# Varying a nanobody against an RNase H type-1 domain-containing protein

The surface covered by this nanobody is largely helical, with leucine, isoleucine and tyrosine side chains lying near an aspartate, and a stretch of strand to one side. It belongs to an RNase H type-1 domain-containing protein from Lactobacillaceae.

Target sequence: MIRLYCDAARQQHSGVSTAGAIVIVNKQQQQFKTTLGPLPDNHAAEFTALLWILQQLSLQDAMLTIYVDSKIVADSLNKQYAKHYQAYVDDIWLILNQVKFVSIEWISEKENLGAHHLALQMLHQKNKS

Starting nanobody (VHH): QVQLVESGGGLVQAGGSLRLSCAASGSTSGLYRMGWYRQAPGKQRELVAVIFTLGITRYADSVEGRSTISSDNAKNTVYLQLSSLKPEDTAVYYCNARLFYSEGPPGLQDYWGQGTQVTVSS

Predicted structure:
Amino acid sequence: MIRLYCDAARQQHSGVSTAGAIVIVNKQQQQFKTTLGPLPDNHAAEFTALLWILQQLSLQDAMLTIYVDSKIVADSLNKQYAKHYQAYVDDIWLILNQVKFVSIEWISEKENLGAHHLALQMLHQKNKS
Amino acid sequence: QVQLVESGGGLVQAGGSLRLSCAASGSTSGLYRMGWYRQAPGKQRELVAVIFTLGITRYADSVEGRSTISSDNAKNTVYLQLSSLKPEDTAVYYCNARLFYSEGPPGLQDYWGQGTQVTVSS
Repeated sequence: MIRLYCDAARQQHSGVSTAGAIVIVNKQQQQFKTTLGPLPDNHAAEFTALLWILQQLSLQDAMLTIYVDSKIVADSLNKQYAKHYQAYVDDIWLILNQVKFVSIEWISEKENLGAHHLALQMLHQKNKS
Repeated sequence: QVQLVESGGGLVQAGGSLRLSCAASGSTSGLYRMGWYRQAPGKQRELVAVIFTLGITRYADSVEGRSTISSDNAKNTVYLQLSSLKPEDTAVYYCNARLFYSEGPPGLQDYWGQGTQVTVSS
């Protein structure tokens, strides 16, 4: 059973984006963060963050629960349809189709603070020169 | 800017095999997947196989069990091995690279090769 919390941070001015994720396996927590580059909006950043973290995990025949704090991201993935983000949805499902079971759940921002904080830490590191 | 150079196309008899190669060069820091598409005359371009940088692979139903995509990440190169070829596999095969971002416009970017012809004779 893998539980994944994922979030992104994005500077409005530059589009520079980062990601944070918390992965819990058998009550053991791993923390991940990275840069994502410049992205056009917050939803693109959140989709990209998820696509990035899913590539870090051993997902073959896994039981996976994904938590995100964007309702649009969660709804798009559950419907496998997104008017403006279909390429992200398709690629994420190309990866997810290897799992035995996946649940994609929308949660509040307050329930996702750990992933958000990791993304912000990465964003602040990018701003130092 | 990413440049893709395909090779390995050609004429092959039905039942035969072919190996396609595609090397990516240029600004590849955001690269997260490469893949192969094909387009037969009068048809839409269709996905054949995809490999993500961590090795996850996916195949179109039409080639599953008859194809293998692999990568040499040190060379930014992907290979498509096609076997048990059929006349309906005849198409121009295009390499694709998808990046989260590039030096150009922000956001998800697709780059394409010029294509390599595969012809399967009866």

Residues are numbered sequentially along each chain, without an antibody numbering scheme. Every structure and outcome here is a computed prediction, and none has been confirmed by experiment.

In the starting complex, target D91 forms salt bridges with binder R33 and R98 and a hydrogen bond with binder Y32. The binder's CDR2 loop covers target Q55, L94 and I95, while CDR3 reaches target T48, L51, Y88 and the segment from L36 to P38. Each variant is built on the running best, initially this design, and compared with it.

## F100Y and G107N

Together, F100Y and G107N in CDR3 are predicted to be roughly neutral for binding. The tyrosine keeps the phenylalanine's contact with target T48 but loses L51. Binder G107 makes a main-chain hydrogen bond with target P38, whereas the asparagine only grazes H84, Y85 and Q86. Binder framework residue L47 gains contact with target L94. The separate effects are unknown, and neither substitution is kept.

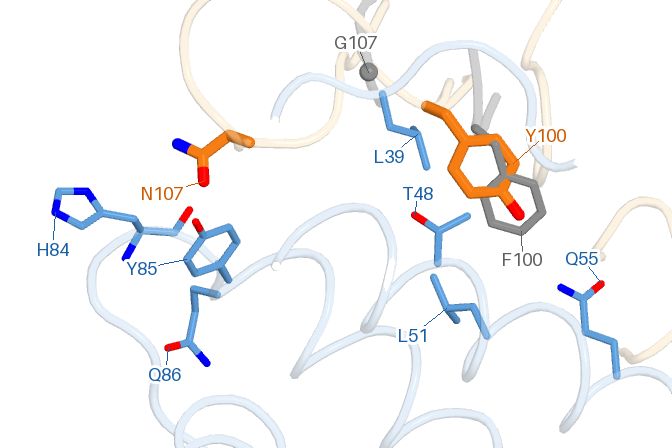
F100Y and G107N near target T48, L51 and H84 to Q86, with old side chains gray, new ones orange and target residues blue. Throughout, dashed lines are the polar contacts of just the one model drawn; the text counts only contacts that most of the models share.

## L54A

Predicted affinity for L54A is improved. This CDR2 residue rests against target Q55 as either leucine or alanine, so the contacts do not explain the gain. Possibly a methyl group is easier to accommodate beside a polar glutamine. The variant becomes the running best.

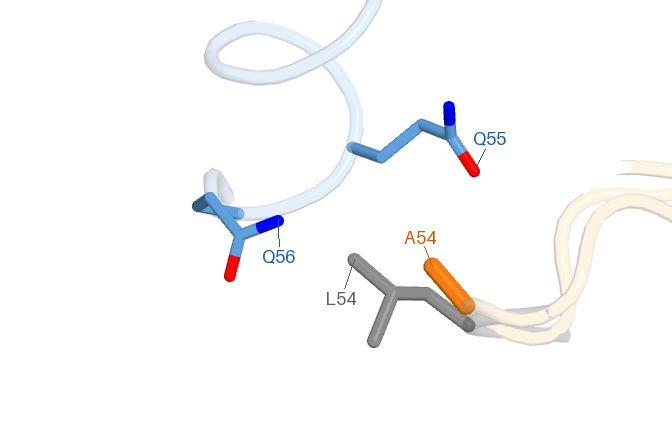
L54A beside target Q55 and Q56.

## Y32F

For the Y32F variant, the computed strength of binding shrinks. The CDR1 ring still lies against target L51 and D91, but without its hydroxyl it cannot hydrogen-bond to D91. Binder F52 also loses contact with that aspartate. The likely cost is a carboxylate deprived of a polar partner, and Y32 stays.

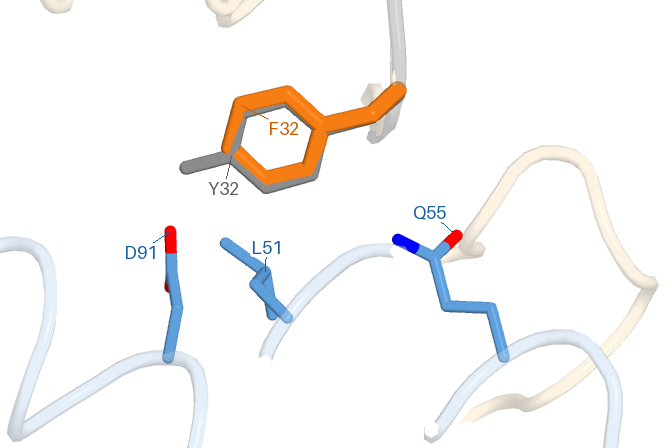
Y32F with target L51, Q55 and D91.

## F52I

The F52I substitution is about neutral with respect to modelled affinity. In CDR2, phenylalanine spans target Q55, D91, L94 and I95, while isoleucine reaches only L94 and I95. Binder I56 picks up target L94, and binder R33 fits less closely against D91. The hydrophobic contacts that survive may be the useful part of this position. The running best retains F52.

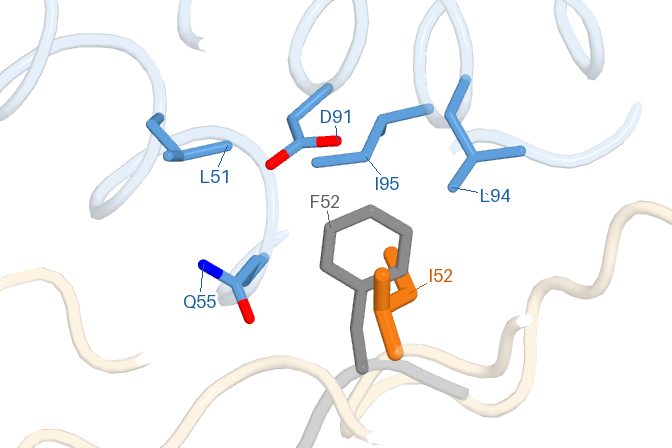
F52I among target Q55, D91, L94 and I95.

## L108T

L108T is predicted to be strongly unfavorable for binding. The CDR3 leucine covers target A87 and Y88, but the shorter, more polar threonine meets only Y88. Binder Y101 loses target L36 and G37, and binder R33 loses its close fit against D91. A new hydrogen bond from the binder's G107 backbone to Y88 does not compensate, suggesting that this helical patch needs nonpolar cover. L108 remains.

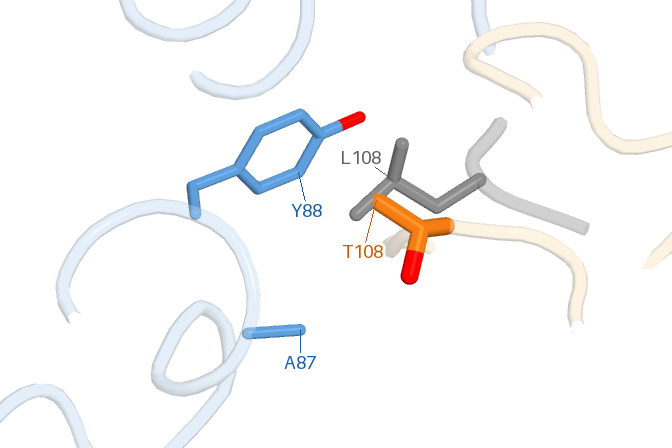
L108T beside target A87 and Y88.

## G107D

Expected affinity for G107D is compromised. The CDR3 glycine lightly brushes target P38, L39 and P40, whereas the aspartate sits loosely by A87 and Y88. Binder Y101 loses target L36, although binder I56 gains Q55. Added charge or reduced backbone freedom may disturb the loop, but the earlier tolerance of asparagine, alongside F100Y, suggests that glycine is not indispensable. The substitution is dropped.

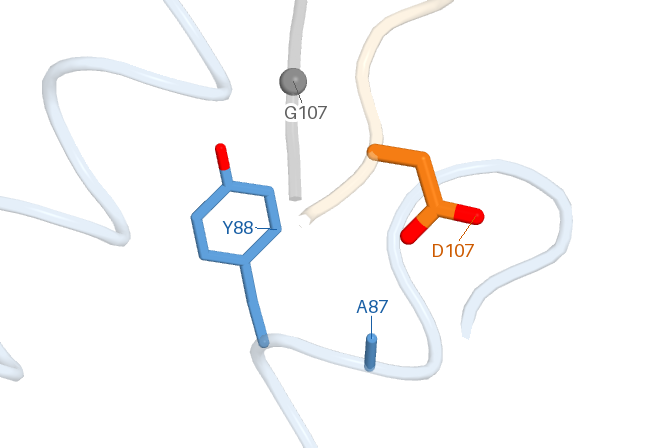
G107D near target A87 and Y88, with the old binder superimposed on the new pose.

## F100L and Y101L

For the variant combining F100L and Y101L, the predicted strength of binding grows. In CDR3, position 100 keeps target T48 and exchanges L51 for Y88. Position 101 gives up its seat on target L36 to P38 for glancing contact with P38 to P40.

The nanobody also shifts on the target. Binder V50 meets target L94, binder S102 meets P38, binder I56 trades I95 for Q55, and binder F52 leaves D91. Smaller side chains may let the loop settle better, though neither substitution can be credited alone. Both enter the running best.

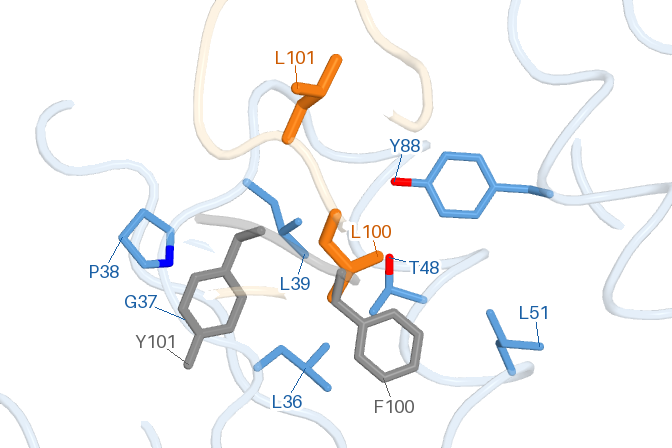
F100L and Y101L with target L36 to L39, T48, L51 and Y88.

## R58K and G104R

The R58K and G104R substitutions together sharply reduce predicted affinity. In CDR2, R58 hydrogen-bonds to the backbone of target L94 and lies against L94 and Q98; lysine retains only the packing against L94. In CDR3, G104 skims target P40, while arginine finds no lasting partner. The binder moves, and its R33, V50 and F52 lose packing against target D91, L94 and Q55 respectively, although its I56 regains I95. Either substitution could be responsible, and both are discarded.

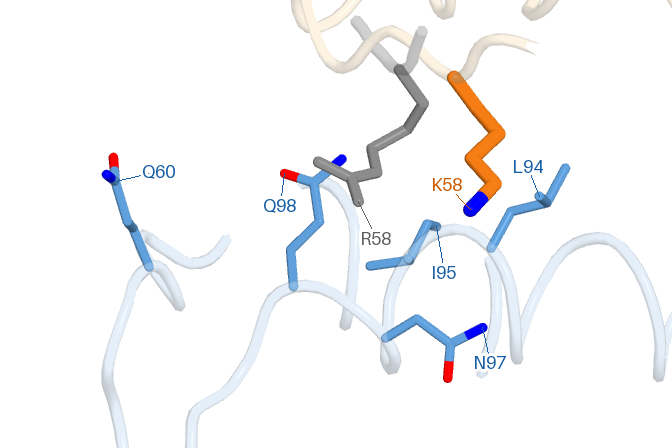
R58K near target L94, I95, N97 and Q98.

## R58Y

R58Y is computed to be about neutral for binding. Tyrosine lacks the arginine's hydrogen bond to target L94 but still lies against that residue, and it touches N97 in place of Q98. Binder F52 regains target D91. The hydrogen bond therefore seems dispensable when a broad side chain covers this site. R58 stays in the running best.

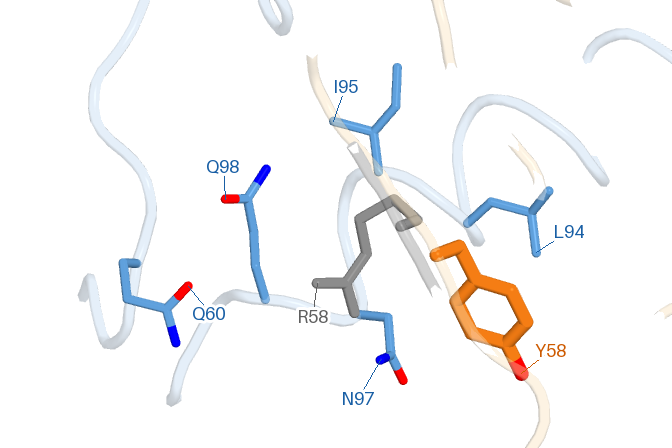
R58Y near target L94, N97 and Q98.

## P106T

Modelled affinity for P106T is essentially unaltered. The CDR3 proline rests on target Y85. Threonine keeps that contact, adds H84 and makes a backbone hydrogen bond to Y88, while binder F52 regains target D91. The added contacts bring no clear benefit, perhaps because the loop loses proline's rigidity. P106 is retained.

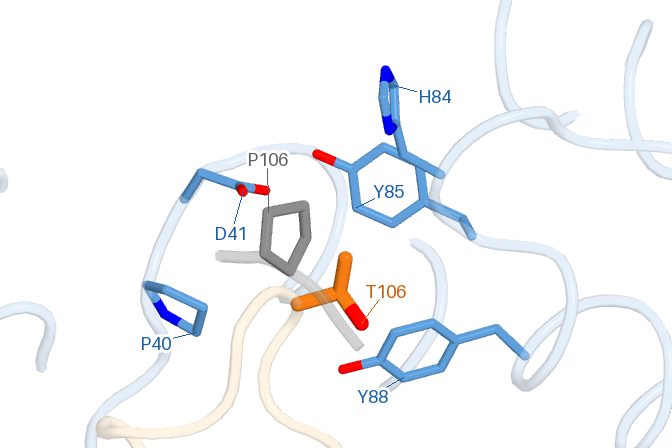
P106T with target H84, Y85 and Y88.

## E103F

For the E103F variant, the expected strength of binding persists. The CDR3 glutamate only skirts target P40, and phenylalanine is similarly loose beside S14 and P40. Binder S102 gains a hydrogen bond to the backbone of target P38. Indifference to so large a chemical change suggests a peripheral position, and the running best is unchanged.

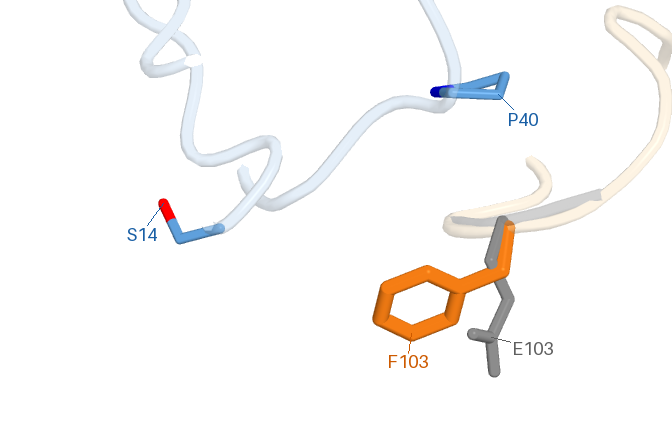
E103F near target S14 and P40.

## L101T

The L101T substitution enhances predicted affinity for the target. Both side chains make only marginal contact with target P38 to P40, so the differences lie elsewhere. The backbones of binder P106 and G107 now hydrogen-bond to target Y88, binder L100 leaves Y88, and binder F52 regains D91. A small polar residue may suit this loosely engaged position and help CDR3 settle. The hydrogen bonds are an incomplete explanation, since each appears separately in an earlier variant that does not improve. This variant becomes the running best.

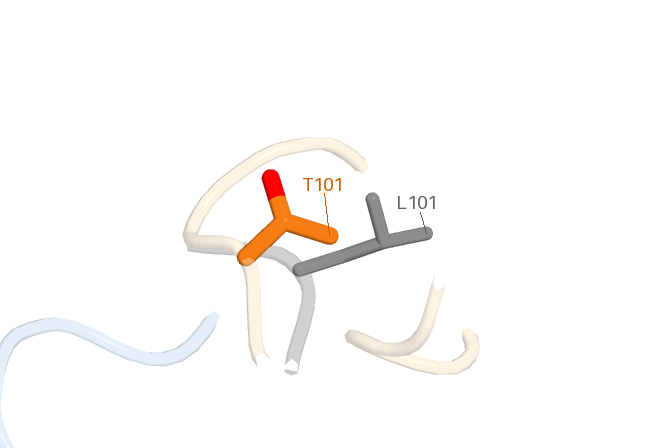
L101T, with no target residue near enough to be drawn.

## R33Y

R33Y is predicted to be highly unfavorable for binding. The CDR1 arginine lies against target D91 and forms a salt bridge that uncharged tyrosine cannot reproduce. The variant cannot be placed reliably on the target, so its contacts are unknown, but the missing charge pair is a plausible cause. R33 is kept.

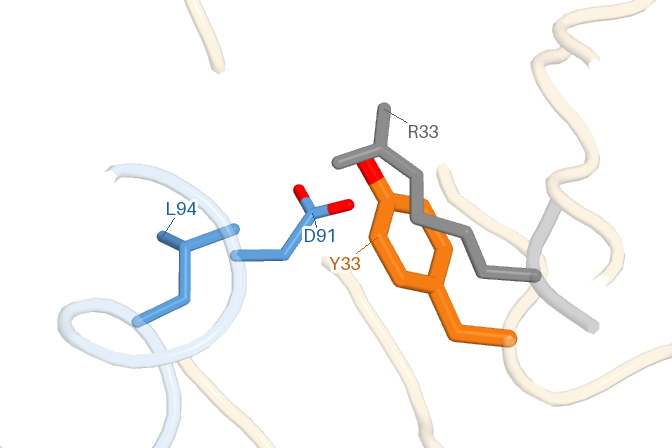
R33Y with target D91 and L94.

## R98L

Computed affinity for R98L is severely compromised. This CDR3 arginine also pairs with target D91, and leucine offers neither a charge nor a side-chain hydrogen bond donor. Again the modelled complex is too uncertain to interpret. Read alongside R33Y, the result suggests that neither arginine can cover for the other. R98 stays.

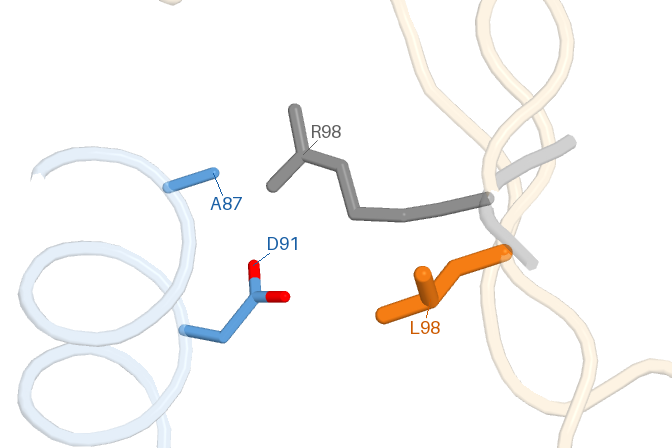
R98L with target A87 and D91.

## R58Q and T101Y

With R58Q and T101Y, the predicted strength of binding shrinks greatly. Glutamine in CDR2 preserves the hydrogen bond and packing with target L94 but loses Q98. Tyrosine in CDR3 reaches target L36, where threonine only brushes P38 to P40. Binder F52 and I56 leave target Q55 as binder Y32 meets it, I56 turns to target I95 and Q98, and binder L47 loses L94. Renewed bulk at position 101 may unsettle the interface, but its effect cannot be separated from that of R58Q. Neither is kept.

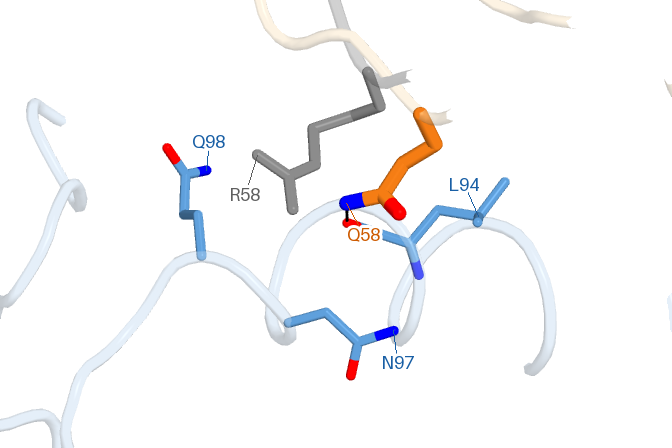
R58Q near target L94, N97 and Q98.

## The design with L54A, F100L and Y101T

The overall best design carries L54A, F100L and Y101T, the last reached by way of leucine. It is predicted to bind far better than the starting nanobody, and its interface is modelled with confidence.

Final sequence: QVQLVESGGGLVQAGGSLRLSCAASGSTSGLYRMGWYRQAPGKQRELVAVIFTAGITRYADSVEGRSTISSDNAKNTVYLQLSSLKPEDTAVYYCNARLLTSEGPPGLQDYWGQGTQVTVSS

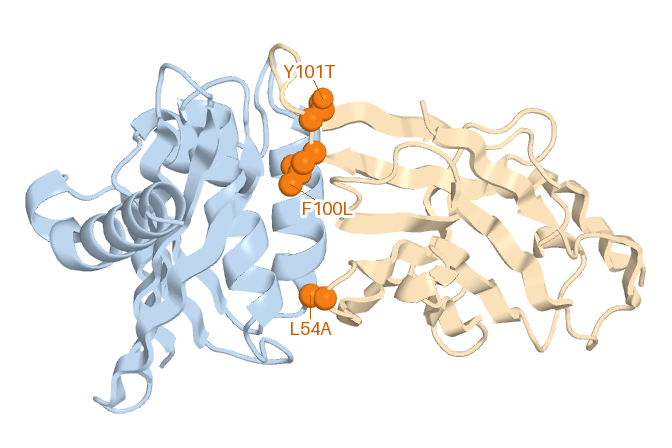
The whole final complex, with the target pale blue, the binder pale orange and the side chains changed by L54A, F100L and Y101T as orange spheres.

## What this target wants from a binder

The predictions favor a binder that surrounds target D91 with positive charge and hydrogen bond donors, supplied here by R33, R98 and the hydroxyl of Y32. They also favor nonpolar cover nearby, with binder L108 on target A87 and Y88, and phenylalanine or isoleucine at binder position 52 on target L94 and I95. Binder position 58 accepts arginine or tyrosine against target L94.

Elsewhere on the binder, modest side chains fare well: alanine at 54, and leucine at 100 accompanied by threonine at 101. Positions 103 and 106 tolerate the replacements tried without clear gain.

The predictions argue against removing the polar partners of target D91, or placing threonine at binder position 108 or aspartate at 107. They also disfavor R58K with G104R and R58Q with T101Y, although these are judged only as pairs.